Side-chain changes in a minibinder against a LysM domain

The target was a LysM peptidoglycan-binding domain-containing protein from Chloroflexota.

Target sequence: MSAVPKAEPAKAEHKPAAAQPAAVHETAARMYEVKPGDSLSKIALEVYGNAGRWPEIFEANKDQISNPNMIHPGQKLRIP

Starting minibinder: LSKEEITEIGANIAQFYFENELFEDALNFILLIVSILKKKGYYEEAKDFESMRMYILREAIKKAAAQ

This is the structural model for those sequences.
């Protein structure tokens, strides 16, 4: 008669719950804080090295800007 | 003119036309910038301006369809 007690190799070695839902699940999106004197084309030059990509920034932020000239310092723009 | 200057000036002017709803002027101006960029060998930047032109064209069509 053999009783096989439960083996209990307790090992809890994953800590931390990244319970915070990965605040940044970025699919390459970044946030950029508008500075005085910025325009979308200047921002595109800085973040992409190419001012010609400003439409990508405009399209990604249509929820907060309806016209490219309506950005203001302190505004946070999504950079796709 | 450097690559950065051409693209920055060109993009700024194209954006100015777009934000004032001067779509035909924007589309024609971008063709000029594409020609300049290609002549100087800046083909990646020219592709980005070509994409910008298509974006502006689509926006102009959407606005016309909305009356």
């Amino acid at each position: 008669m053999s009783a096989v007690p439960k083996a209990e190799p307790a090992k809890a070695e994953h800590k931390p719950a990244a319970a915070q839902p990965a605040a940044v699940h970025e699919t390459a999106a970044r946030m950029y804080e508008v500075k005085p004197g910025d325009s979308l084309s200047k921002i595109a030059l800085e973040v992409y090295g190419n001012a010609g990509r400003w439409p990508e920034i405009f399209e990604a932020n249509k929820d907060q800007i309806s016209n490219p000239n309506m950005i203001h310092p302190g505004q946070k723009l999504r950079i796709p | 003119l450097s690559k950065e200057e051409i693209t920055e000036i060109g993009a700024n002017i194209a954006q100015f036309y777009f934000e004032n709803e001067l779509f035909e002027d924007a589309l024609n101006f971008i063709l000029l910038i594409v020609s300049i960029l290609k002549k100087k060998g800046y083909y990646e930047e020219a592709k980005d301006f070509e994409s910008m032109r298509m974006y502006i064209l689509r926006e102009a069509i959407k606005k016309a369809a909305a009356q």

All the structures and outcomes here came from a computational model, and real binding may differ.

The first step combined E8K/Q15S/K39E. In the binder's first helix, E8 lay against target L45, while Q15 hydrogen-bonded to the backbone of target S41 and rested on W54 and P68. Binder K39, in the second helix, had no lasting contact. The combination was strongly disfavored by the calculation, and the model could not place the binder reliably. Serine's shorter reach may have mattered, but two charge reversals came with it, so the starting design remained the incumbent without a clear culprit.

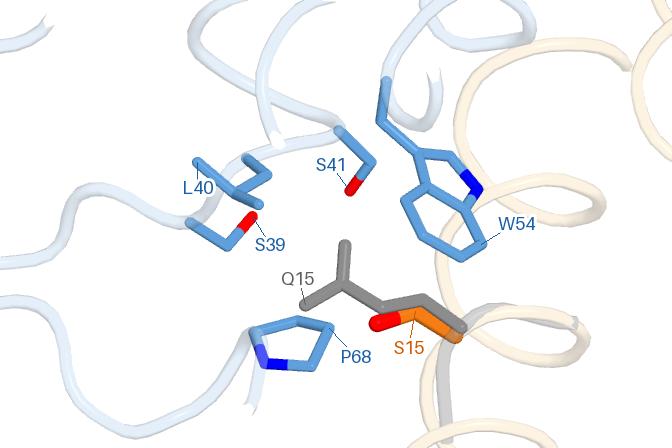
Q15S overlaid on the earlier pose near target S41, W54 and P68, with the old side chain gray, the new one orange and target residues blue. Each close-up shows one of several predicted models, with close polar atoms joined by dashes; only those that persist from model to model count as bonds in the text.

Next came E19K. This first-helix glutamate met a target loop, touching P68 and N69 and forming hydrogen bonds with N67 and N69. The change was computed to be unfavorable, and the binding position became uncertain. Lysine cannot accept hydrogen bonds through its side chain as glutamate can, and its length and positive charge may have suited the loop poorly.

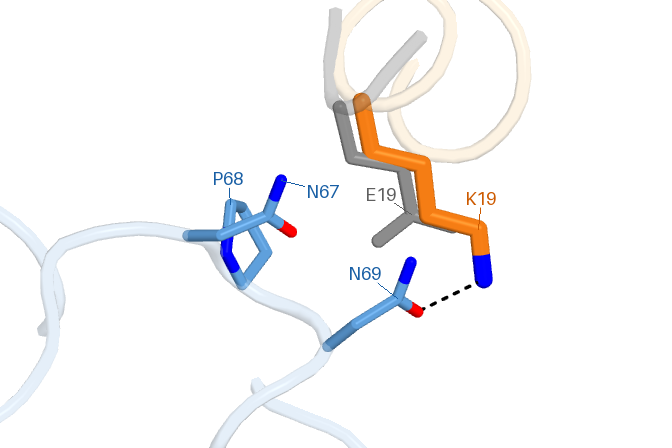
E19K beside target N67, P68 and N69.

The third step was N12E/Q15N/A65E. Binder N12 only grazed target S41, Q15 spanned S41, W54 and P68, and A65 made no regular contact. This set was predicted to be very damaging. No dependable complex emerged. Of the three changes, only the shortening of Q15 affected a substantial contact, which made it the natural suspect.

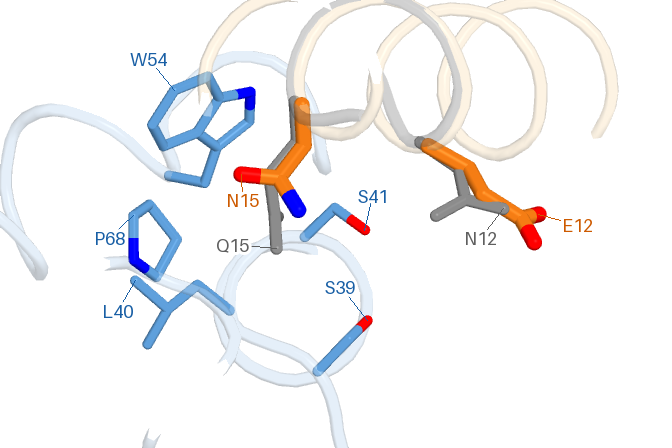
Q15N and N12E overlaid on the earlier pose, near target S41, W54 and P68.

N12E/Q15N/D48E repeated two of those changes and lengthened D48, a third-helix residue that touched and hydrogen-bonded to target N50. The variant was far inferior by the score, again without a trustworthy placement. The shared pair might explain both results, so little could be learned about D48 itself.

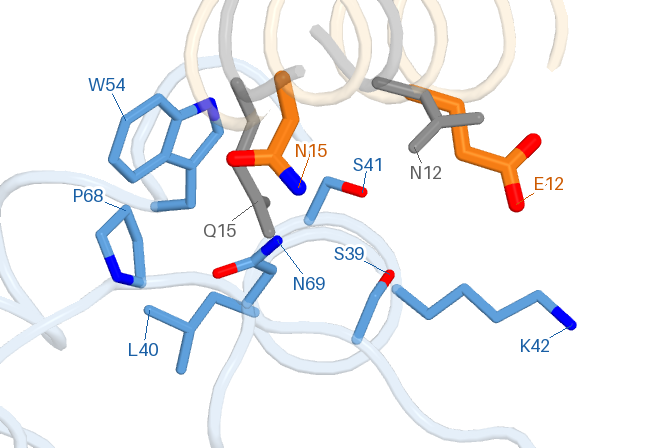
Q15N and N12E near target S41, K42, W54 and P68.

N12R/Q15S/E19M then altered three first-helix positions that together faced target S41, W54 and the loop from N67 to N69. The calculation disfavored it and left the docking unresolved. Position 15 had once more been shortened, though the added arginine or the loss of glutamate could also have contributed.

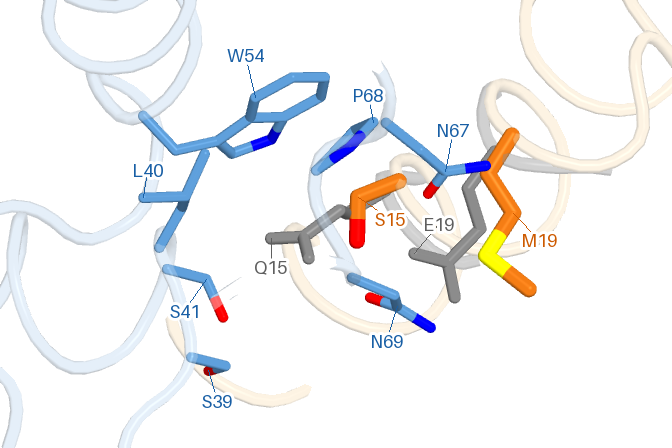
Q15S and E19M near target S41, W54, N67, P68 and N69.

The sixth step, M52W, concerned a third-helix methionine nestled against target G52, W54 and P55. It was computed to be highly unfavorable, with no well-defined complex. A flexible methionine can mold itself to such a surface, whereas the rigid double ring of tryptophan was probably too bulky.

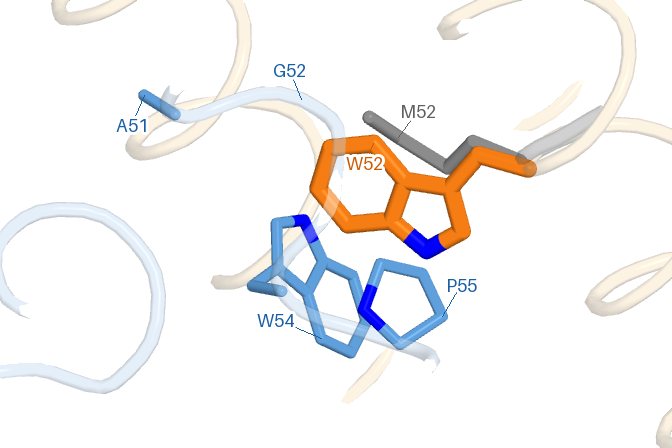
M52W overlaid on the earlier pose beside target G52, W54 and P55.

Q15K replaced the glutamine that bonded to the target S41 backbone and leaned on W54 and P68. This change was predicted to be damaging, and the model lost confidence in the arrangement. Lysine had ample reach, but it may have been costly to bring a charge against a tryptophan and a proline.

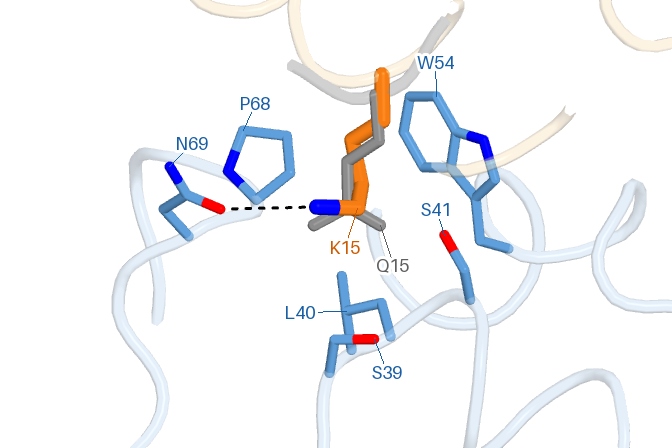
Q15K among target S41, W54, P68 and N69.

Q15N, on its own, kept the amide at that same site and removed one methylene. It was heavily disfavored by the calculation, and no reliable pose was found. The shorter chain probably could not cover target W54 and P68. This change alone was thus enough to produce a loss like those in the third and fourth steps.

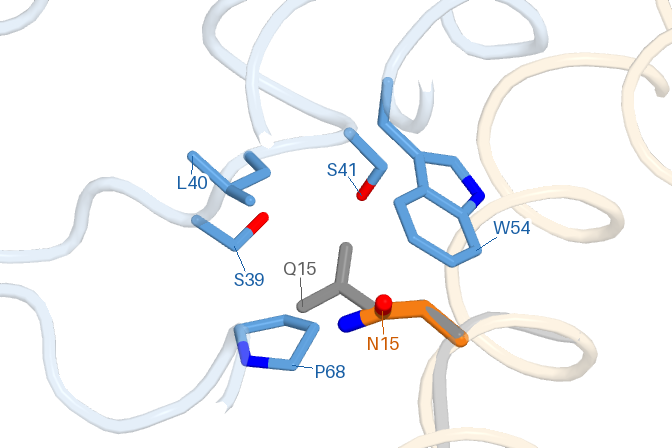
Q15N overlaid on the earlier pose near target S41, W54 and P68.

The ninth step was F18M, at a first-helix ring that sat against target W54, F58 and P68. The variant was inferior by the score and could not be docked with confidence. Methionine is also hydrophobic, so the patch seemed to need something more specific, perhaps the flat face of phenylalanine.

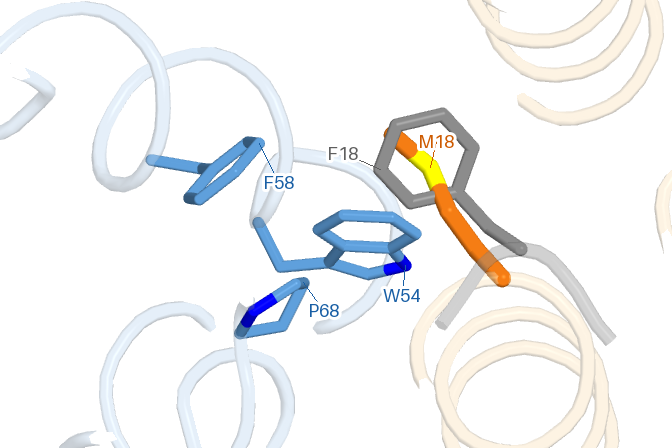
F18M facing target W54, F58 and P68.

M52Q put a polar side chain of similar length where binder methionine had contacted target G52, W54 and P55. The result was computed to be unfavorable. Glutamine still touched W54 and P55 and even gained a hydrogen bond to W54, but it lost G52. That bond apparently did not make up for the loss of nonpolar packing.

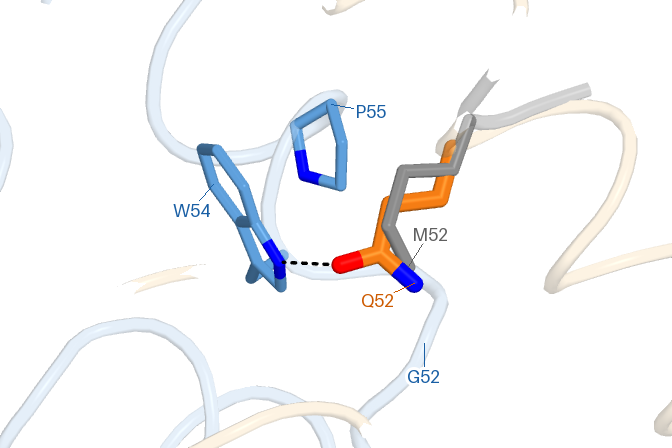
M52Q beside target G52, W54 and P55.

Q15M made the opposite exchange, at the glutamine bonded to the target S41 backbone and lying on W54 and P68. It was predicted to be advantageous and became the incumbent. Methionine gave up the hydrogen bond while keeping both ring contacts. Taken with serine, asparagine and lysine, this suggested that the site valued a long, uncharged, preferably nonpolar chain more than the bond.

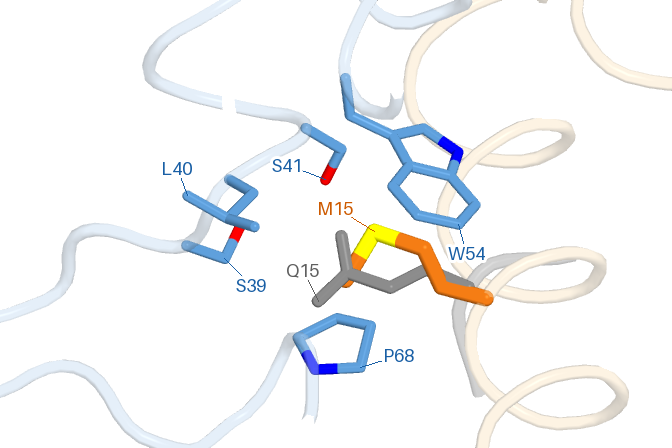
Q15M near target S41, W54 and P68.

On that background came E8L, at the binder glutamate whose one contact was target L45. The calculation favored it, and the incumbent now carried E8L/Q15M. Leucine reached target S41, K42 and A51 as well as L45, while neighboring binder T7 gained contact with target N50 and a hydrogen bond to the A51 backbone. A hydrophobic side chain probably sat more comfortably than a carboxylate against L45.

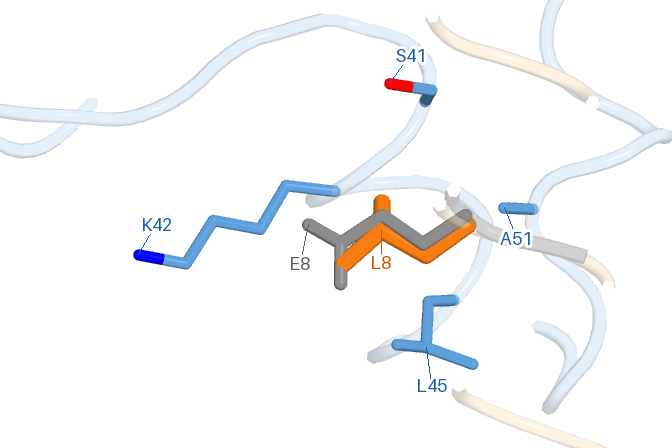
E8L among target S41, K42, L45 and A51.

The thirteenth step, F18Y, added a hydroxyl to the binder ring resting on target W54, F58 and P68. It was predicted to be severely damaging. The tyrosine kept no consistent contact with the target, and a salt bridge from binder E59 to target K62 vanished too. The patch may have had no room for the polar tip, so being aromatic was evidently not enough.

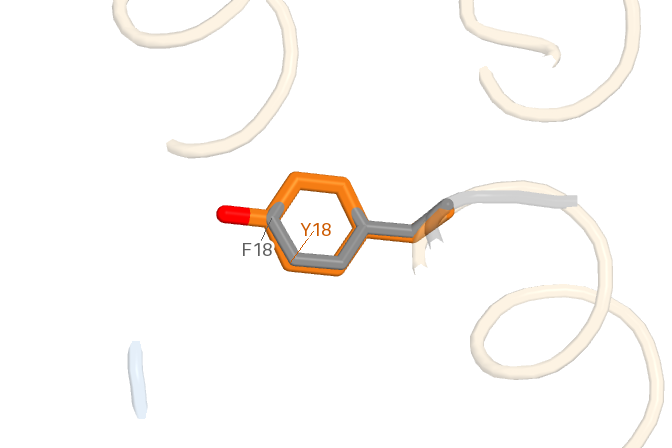
F18Y with the old binder overlaid on the new pose, where no target residue is near enough to be drawn.

E19D shortened the binder glutamate that touched target P68 and N69 and bonded through its own backbone to N67. It proved far inferior by the score, leaving the binder's placement in doubt. Keeping the negative charge did not suffice. Aspartate holds that charge close to the backbone and is a poorer helix former, either of which might have disturbed the fit.

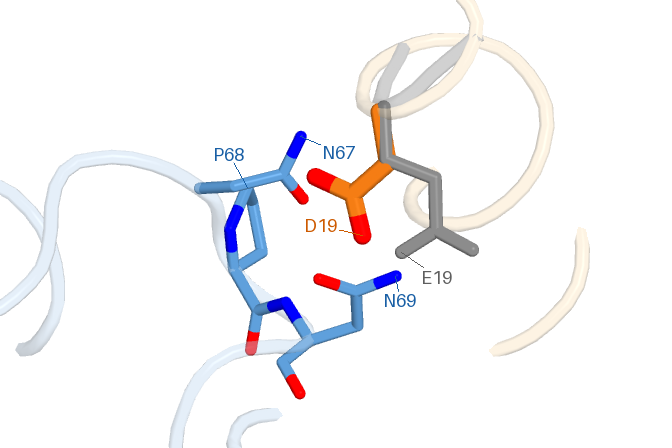
E19D overlaid on the earlier pose beside target N67, P68 and N69.

Then came N12G/F49Y/I56T. In the incumbent, N12 hydrogen-bonded to target S41, and in the third helix F49 lay on target G52 while I56 brushed W54. The set was computed to be strongly unfavorable. G12 and Y49 kept only faint contact with their partners, and T56 had none that persisted. All three contacts had faded, and glycine may have loosened the helix, so no single change could be blamed.

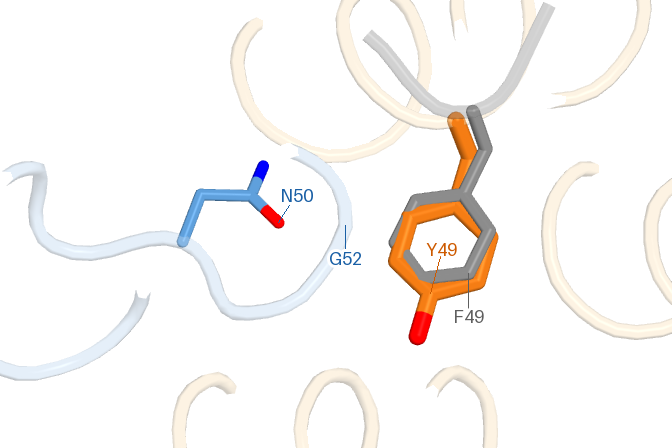
F49Y near target N50 and G52.

Y55W enlarged a third-helix tyrosine that touched target P55 and hydrogen-bonded to target E59. The calculation disfavored it by a wide margin and offered no credible pose. Tryptophan lacks the hydroxyl and has a broader ring, so it probably could not reproduce that pairing of packing and hydrogen bonding.

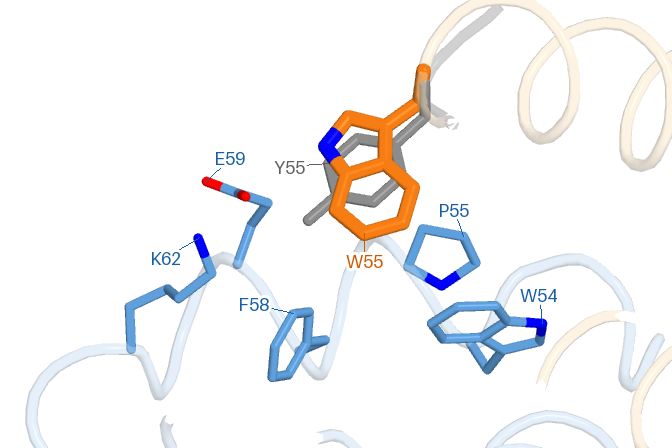
Y55W overlaid on the earlier pose near target P55, F58 and E59.

I56A trimmed a binder isoleucine that made only glancing contact with target W54. It was predicted to be highly damaging, and the complex became ill-defined. So small a contact did not explain the loss. The isoleucine may have braced the binder's own helices or neighboring side chains.

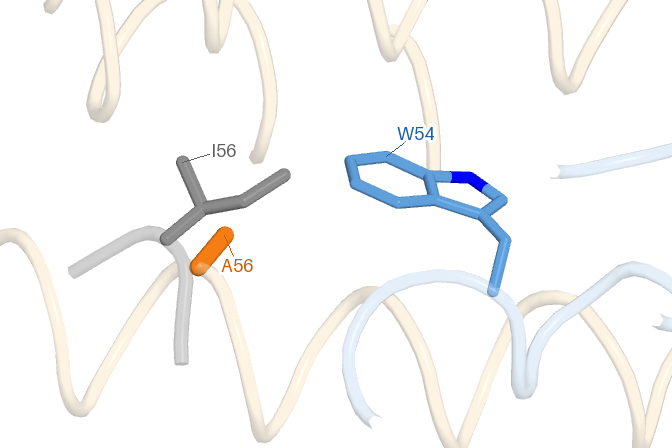
I56A near target W54.

The eighteenth step joined T7Q/N12D/E19A in the first helix. T7 touched target N50 and A51 and bonded to the A51 backbone, N12 bonded to target S41, and E19 met the loop from N67 to N69. The variant was far superior by the score and became the incumbent. Q7 and D12 preserved the hydrogen bonds, while A19 touched only P68. Binder M15 gained contact with target L40 and a hydrogen bond from its backbone to N69, although binder L8 lost target A51 and binder E45 lost target N50. A small, helix-friendly alanine may have let the helix settle against the loop, but the gain belonged to the three changes together.

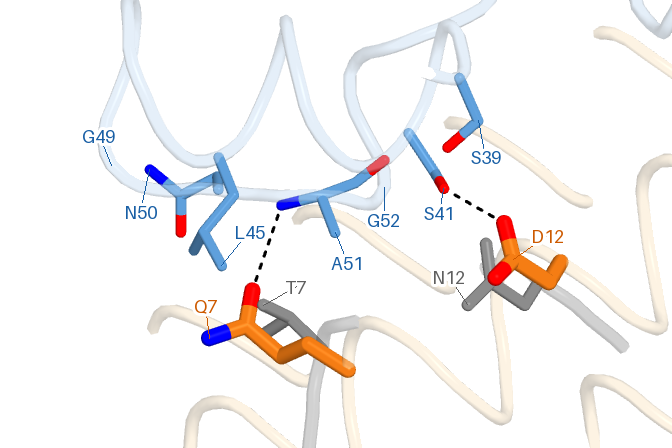
T7Q and N12D near target S41, N50 and A51.

The best design overall therefore carried T7Q/E8L/N12D/Q15M/E19A. It was computed to be far more favorable than the start, and its interface was modelled with confidence.

Final minibinder: LSKEEIQLIGADIAMFYFANELFEDALNFILLIVSILKKKGYYEEAKDFESMRMYILREAIKKAAAQ

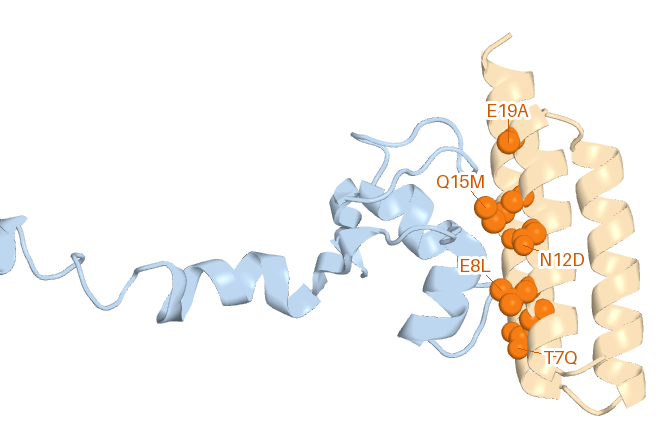
The whole final complex, with the target pale blue, the binder pale orange and the side chains that differ from the start as orange spheres.

The predictions favored a binder that covered target W54, P55, F58 and P68 with closely fitted nonpolar side chains from its first and third helices. That meant methionine at binder positions 15 and 52 and phenylalanine at 18, along with leucine at 8 against target L45. Tyrosine at 55 supplied both a ring for target P55 and a hydrogen bond to target E59, and isoleucine at 56 was worth keeping despite its slight contact.

Around this center, the favored design used polar Q7, D12 and D48 to bond with target A51, S41 and N50, respectively, and a small alanine at 19 beside target P68, though none of these was shown to help in isolation. The predictions argued against short polar or positively charged residues at binder position 15, lysine or aspartate at 19, methionine or tyrosine at 18, glutamine at 52, alanine at 56, and the bulk of tryptophan at 52 or 55.